# Side-chain swaps in an antibody Fv against SpoVG

The target, the bacterial septation protein SpoVG: MVESSEIQVARLFRVGKEGSKLKAFVDLSIGDSLIVKGFRVVEGEKGLFVGMPSQPGKDGKWYDAAFPTSKEKRQEISELILSAYQEEA

The starting Fv: VH: DVQLQESGPSLVKPSQTLSLTCSVTGDSITRNSWSWIRKFPGNRLEYMGYVFKNGLTIYNPSLKSRISITRDTSKNQYYLDLNSVTTEDTATYYCANINYDYWGQGTLVTVSA VL: DIVLTQSPATLSVTPGNSVSLSCRASQSVDIALHWYQQKSHESPRLLIKYDDFLESGIPSRFRGRGRGTRFRLSINSVETEDFGMYFCQQDSGSFFTFGGGTKLEIK

Co-folded model of the target and the binder:
Amino acid sequence: MVESSEIQVARLFRVGKEGSKLKAFVDLSIGDSLIVKGFRVVEGEKGLFVGMPSQPGKDGKWYDAAFPTSKEKRQEISELILSAYQEEA
Amino acid sequence: DVQLQESGPSLVKPSQTLSLTCSVTGDSITRNSWSWIRKFPGNRLEYMGYVFKNGLTIYNPSLKSRISITRDTSKNQYYLDLNSVTTEDTATYYCANINYDYWGQGTLVTVSA
Amino acid sequence: DIVLTQSPATLSVTPGNSVSLSCRASQSVDIALHWYQQKSHESPRLLIKYDDFLESGIPSRFRGRGRGTRFRLSINSVETEDFGMYFCQQDSGSFFTFGGGTKLEIK
Repeated sequence: MVESSEIQVARLFRVGKEGSKLKAFVDLSIGDSLIVKGFRVVEGEKGLFVGMPSQPGKDGKWYDAAFPTSKEKRQEISELILSAYQEEA
Repeated sequence: DVQLQESGPSLVKPSQTLSLTCSVTGDSITRNSWSWIRKFPGNRLEYMGYVFKNGLTIYNPSLKSRISITRDTSKNQYYLDLNSVTTEDTATYYCANINYDYWGQGTLVTVSA
Repeated sequence: DIVLTQSPATLSVTPGNSVSLSCRASQSVDIALHWYQQKSHESPRLLIKYDDFLESGIPSRFRGRGRGTRFRLSINSVETEDFGMYFCQQDSGSFFTFGGGTKLEIK
């Protein structure tokens, strides 16, 4: 079963603060069953990229709460999110 | 610029269905996610439910058996239906996008015999 | 449900003084906490999103601060146009909720 059509941007929330690399928070819907919150659009040295939802551990470090299962899936999710970010300006 | 406007009855009798329309201009409703919010006497705000861009709806658990939110993309409108109302449903009803930067003016609905 | 408790319920202040409004969540919302202003006979107006990101057009005298379960909205040098209701709102849980509000009024 093809799953790319089941993943959609449910909500994109732009944030902006002078000097901040963080540009937006994004929530994705997975079919009609799941909302994954906390994707981020971040400005990096090579342009915009997508950060995965993260949680702090007991040691104060941040760990991904969700992540793509392959580089190809990461690229698909990133393109979905960045296309929405650039279109919904 | 996006504008939202609520419309519907201002008076509804107990046990009937409250039906409201939100008309959206300035953007297609399929490009955003939308919500219904109400403000009770005494200034308490409550989310009633929201519909995402893909049509998925999420309802306030306290209302789930009574509420329906639907869209008509050809009219660029979305709707609230609240069944079996009581006087406790008297409130000002607002439509808004899910990111909260566009709100309608609000419409007062009184539930009274 | 995530319950947001705002305090105080009413805050009286003389223009020119600074105030701080409190919002406490029943469980962590991380930084997914937003602040709204609602003046009499108006729709709510978004002031601050995600802890301390000011919405466009909001004066810099407004500032948010917090993470997890404890949040504050500060207003430096309150102006007469600032009186009204203030609500916190979270969108971290499975359903969005508002706090009960704080009324800011002239002393």

Heavy- and light-chain residues carry the prefixes H: and L: and are numbered sequentially along each chain; target residues have no prefix. All structures and outcomes were computed rather than measured, and the predicted effects on binding may be mistaken.

The site lay mainly on strands and their adjoining loops. In the starting design, which served as the first running best, CDR-H1 and CDR-H2 met Q8, A10, S29, D32 and I35. CDR-H3 and CDR-L3 converged on R11, while the light chain covered F13, V15, L22 and F25 and reached K17, K37 and W62.

## 1. CDR-H3 and CDR-L2

Combining H:I98V, H:N99V, H:Y100L and L:F53L scored far below the running best. No reliable complex emerged, so the new contacts were unknown. Valine could not reproduce the side-chain hydrogen bonding of H:N99, which had engaged R11 and the L12 backbone, but blame could not be assigned to one swap.

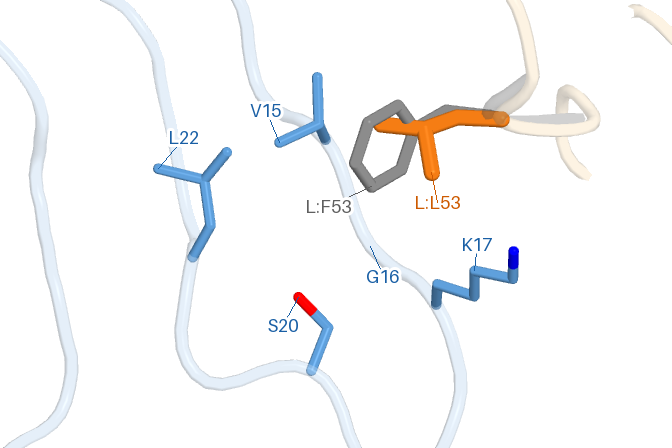
L:F53L laid onto the earlier pose near V15, K17 and L22, with the old side chain gray, the new one orange and target residues blue. The close-ups each come from a single predicted structure, whose polar contacts are dashed; the text counts only contacts that most of the models share.

## 2. Heavy position 52

H:F52Y scored about level with the running best. Tyrosine lay against A10 and I35 as phenylalanine had, suggesting that the shared ring did the work. Elsewhere, L:D91 lost its packing against R11 but kept the salt bridge.

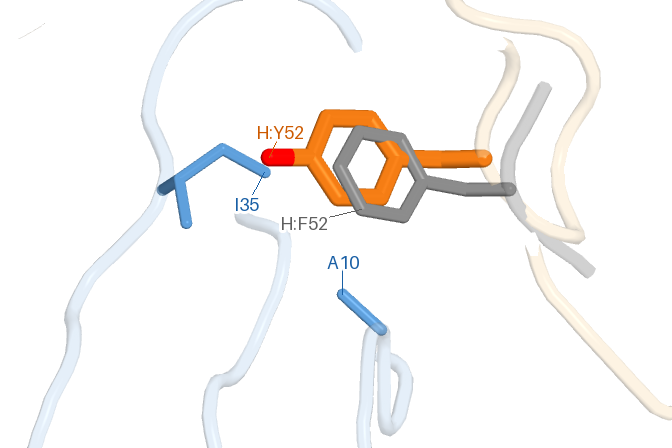
H:F52Y beside A10 and I35.

## 3. Swaps across both chains

The variant carrying H:L56Y, H:I98Y, L:D30S and L:Y50V fell below the running best, and its placement was uncertain. Valine removed a ring that had rested on F13 and F25, while the tyrosines added bulk where aliphatic side chains had met D32 and R11. Either change might have disturbed the fit.

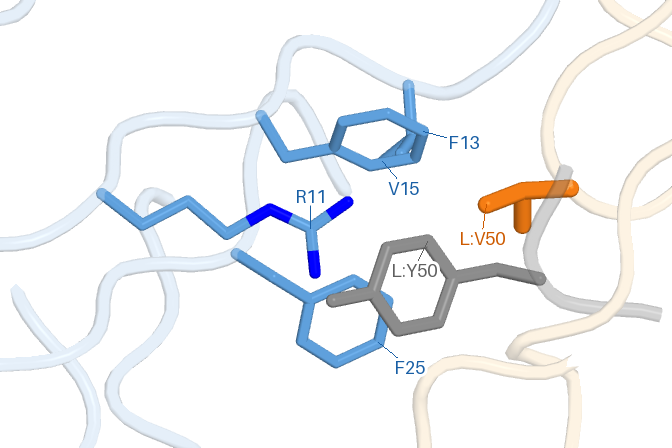
L:Y50V with R11, F13, V15 and F25.

## 4. Light position 92

L:S92R left the score essentially unchanged. Serine had grazed K37, and the longer arginine also brushed Q55 without forming a firm interaction. L:D91 again lost its packing against R11.

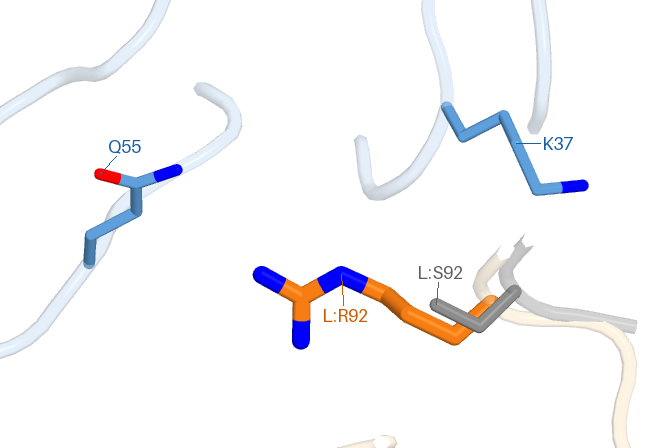
L:S92R near K37 and Q55.

## 5. Light position 53

With L:F53Y, the design roughly matched the running best. The ring stayed against V15 and K17 but lost L22, so this loop seemed to accommodate a hydroxyl without rewarding it.

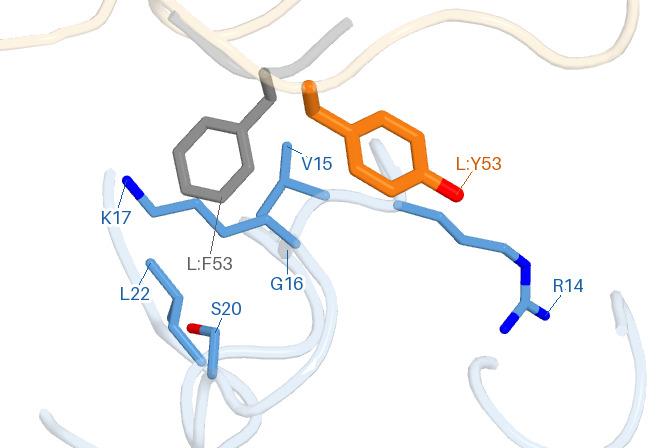
L:F53Y among V15, K17, S20 and L22.

## 6. Around R11 and F13

Together, H:S33D, H:N99A, H:Y100F and L:Y50F scored on a par with the running best. The heavy-chain swaps gave up hydrogen bonds to R11 and the backbones of A10 and L12, and L:H34 left F13, although L:F50 still covered F13 and F25. New contacts may have compensated: H:D33 and H:F52 met R11, H:L56 reached I35, and L:D91 formed a salt bridge with K37.

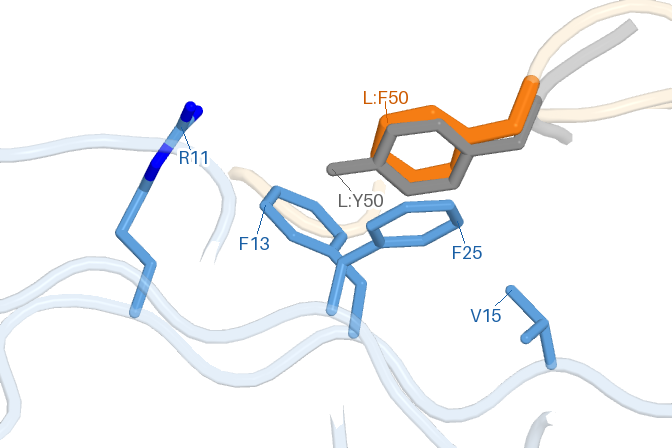
L:Y50F with R11, F13, V15 and F25.

## 7. CDR-H2 and the light-chain loops

H:L56Y, L:I31L, L:Y50R and L:F96M produced a variant that scored below the running best. The original residues had contacted D32, F25, F13 and R11, but their replacements could not be placed reliably. Exchanging a ring for a charged arginine beside F13 and F25 was one plausible cost.

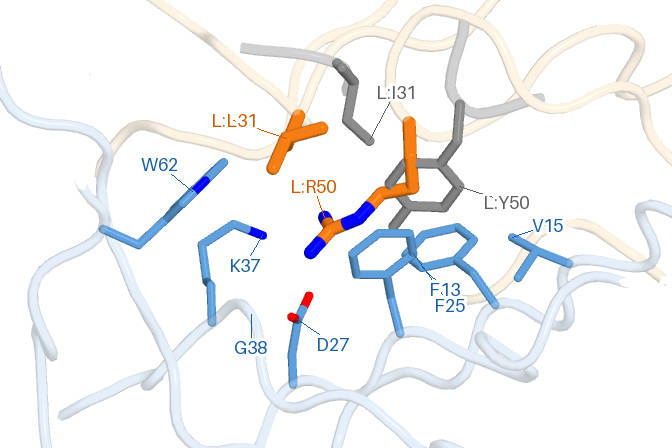
L:Y50R and L:I31L near F13, F25, D27 and K37.

## 8. The third CDRs and light position 50

The score dropped far below the running best with H:N99Q, L:Y50I, L:D91Q and L:F96Y. No dependable binding mode was predicted. This set removed both the acid paired with R11 and the ring against F13 and F25, and their effects could not be separated.

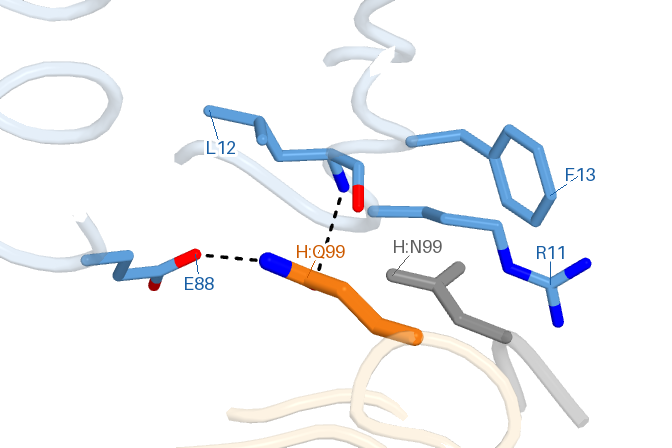
H:N99Q near R11, L12 and F13.

## 9. Contacting and noncontacting positions

H:W34R, H:I98T, L:D30S and L:F95L made little difference to the score. H:34 and L:95 had no persistent target contact before or after, and L:30 lost only a glancing touch on W62. Threonine at H:98 loosened the contact with R11, perhaps offset by H:F52 now meeting that arginine.

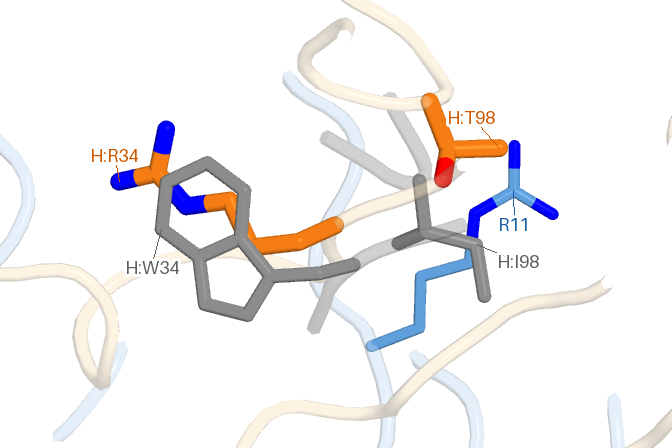
H:I98T and H:W34R, shown with R11.

## 10. The second CDRs

Pairing H:L56I with L:F53Y scored about the same as the running best. Isoleucine kept leucine's contact with D32, and tyrosine retained V15 and L22 while trading K17 for G16. Both swaps largely preserved side-chain size and character.

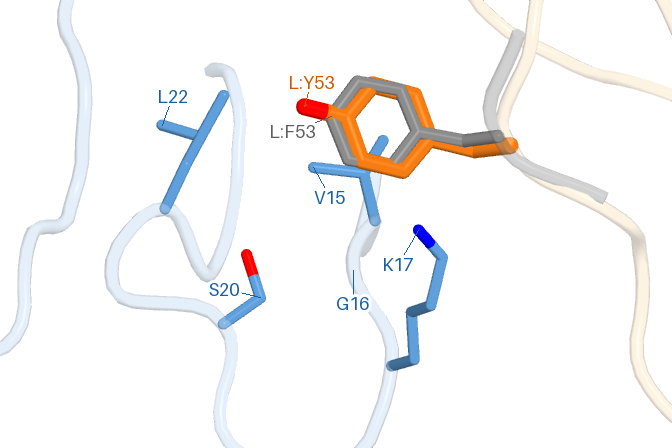
L:F53Y beside V15, G16, K17 and L22.

## 11. Light position 91

L:D91S alone scored far below the running best. The aspartate had formed a salt bridge with R11 and a backbone hydrogen bond to K37; with serine, the model found no convincing arrangement. A short, neutral side chain cannot balance arginine's charge, suggesting that this ion pair anchored the interface.

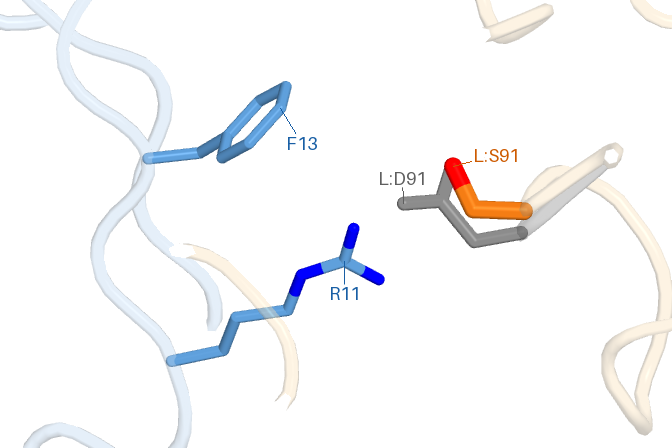
L:D91S near R11 and F13.

## 12. Heavy position 52 and light position 50

The combination of H:F52Y and L:Y50F scored above the running best and replaced it. Both rings kept their partners, A10 and I35 for H:Y52 and F13 and F25 for L:F50, while L:D91 lost its packing against R11. These contacts did not explain the gain. Since H:F52Y alone had been neutral, shedding the L:50 hydroxyl beside nonpolar residues may have helped, though variant 6 had included that swap without net benefit.

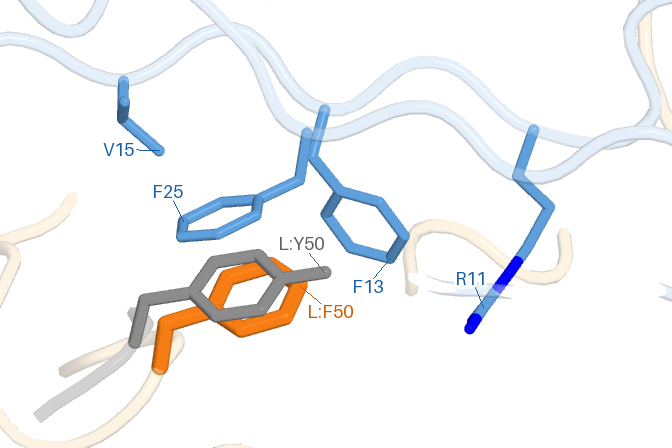
L:Y50F beside R11, F13, V15 and F25.

## 13. Ring size at light position 53

On this new background, L:F53W scored below the running best. Tryptophan retained V15, G16 and L22 but lost K17, and H:Y100 lost its hydrogen bond to R11. As tyrosine had also shed K17 without penalty, the bulk of the indole seemed the likelier cause.

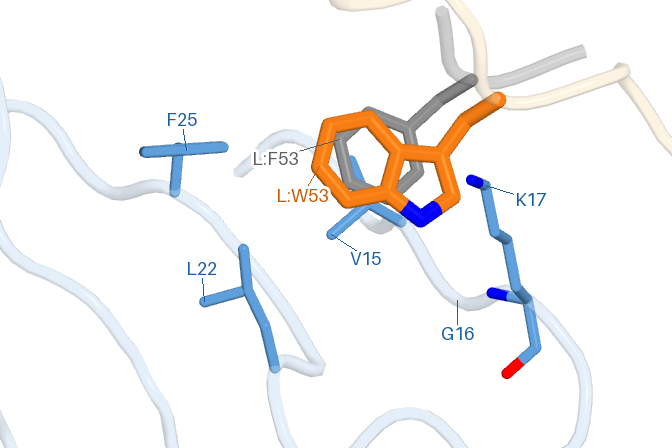
L:F53W with V15, G16, K17 and L22.

## 14. The partners of R11

H:I98R with L:D91T landed far below the running best. Both original residues had engaged R11, and the variant could not be positioned with confidence. Losing the acid echoed variant 11, and a new positive charge near R11 may have added repulsion.

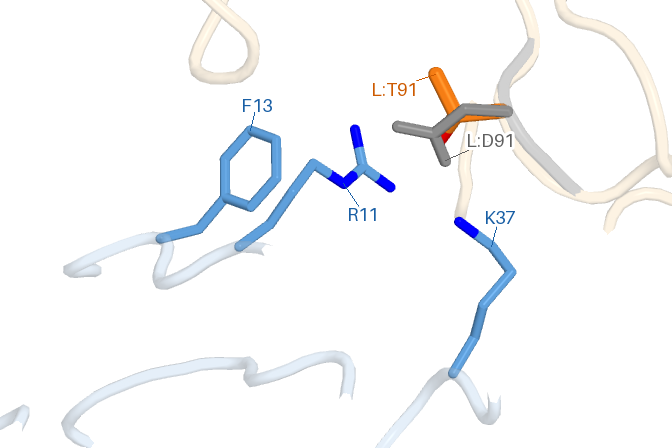
L:D91T laid onto the earlier pose near R11, F13 and K37.

## 15. CDR-L2 and CDR-L3

L:D52E, L:F53Y, L:S92R and L:F96Q together scored above the running best, and all were carried forward. L:E52 gave up the salt bridge to K17, whereas L:Y53 left G16 and K17, kept V15 and L22, and hydrogen-bonded to S20. L:R92 and L:Q96 touched the target only lightly. Elsewhere, H:N99 regained a hydrogen bond to R11 and L:D30 settled against W62. No single swap could be credited.

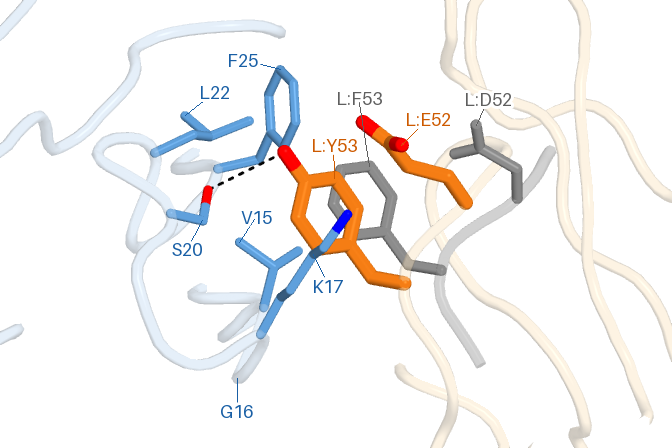
L:F53Y and L:D52E near V15, K17, S20 and L22.

## 16. Heavy position 100

H:Y100L scored above the running best and was retained. By this stage the tyrosine only skimmed R11, and leucine made no lasting target contact, leaving the gain unexplained. Its success here suggested that the other swaps, or their combination with it, had hurt variant 1.

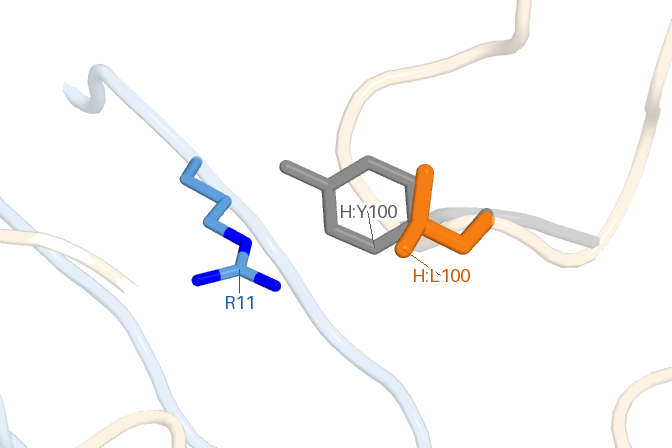
H:Y100L near R11.

## The final design

The last variant was the best overall: VH: DVQLQESGPSLVKPSQTLSLTCSVTGDSITRNSWSWIRKFPGNRLEYMGYVYKNGLTIYNPSLKSRISITRDTSKNQYYLDLNSVTTEDTATYYCANINLDYWGQGTLVTVSA VL: DIVLTQSPATLSVTPGNSVSLSCRASQSVDIALHWYQQKSHESPRLLIKFDEYLESGIPSRFRGRGRGTRFRLSINSVETEDFGMYFCQQDRGSFQTFGGGTKLEIK

It carried H:F52Y, H:Y100L, L:Y50F, L:D52E, L:F53Y, L:S92R and L:F96Q and scored far above the start, although its predicted interface was only moderately confident. In this model L:D91 bridged both R11 and K37, and L:R92 hydrogen-bonded to the S54 backbone.

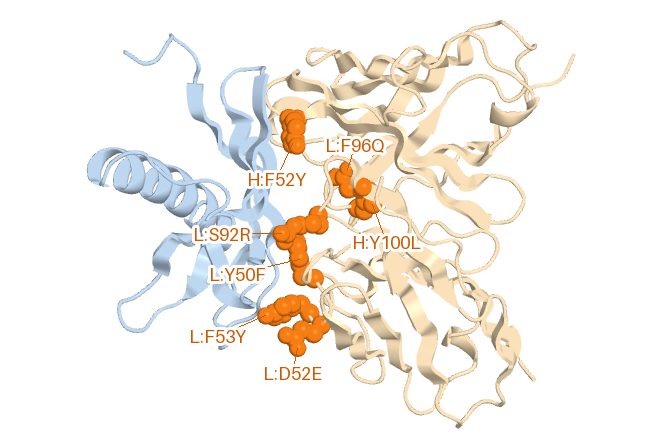
The final complex, with the target pale blue, the binder pale orange and side chains that differ from the start as orange spheres.

## What the target wants

The predictions most clearly favored an aspartate at L:91 facing R11; every variant that neutralized it scored far lower. They also favored a ring at L:50 against F13 and F25, although the evidence came from combined swaps. Phenylalanine or tyrosine suited both H:52, over A10 and I35, and L:53, over V15 and L22.

Around this core, the best model retained H:N99 for hydrogen bonds to R11 and L12, aliphatic residues at H:56 and H:98, and L:K49 against F13 and V15. The salt bridge to K17 and the rings at H:100 and L:96 appeared dispensable. The predictions argued against losing the L:91 acid or placing tryptophan at L:53 and, less directly, against nonaromatic residues at L:50 or large side chains at H:56 and H:98.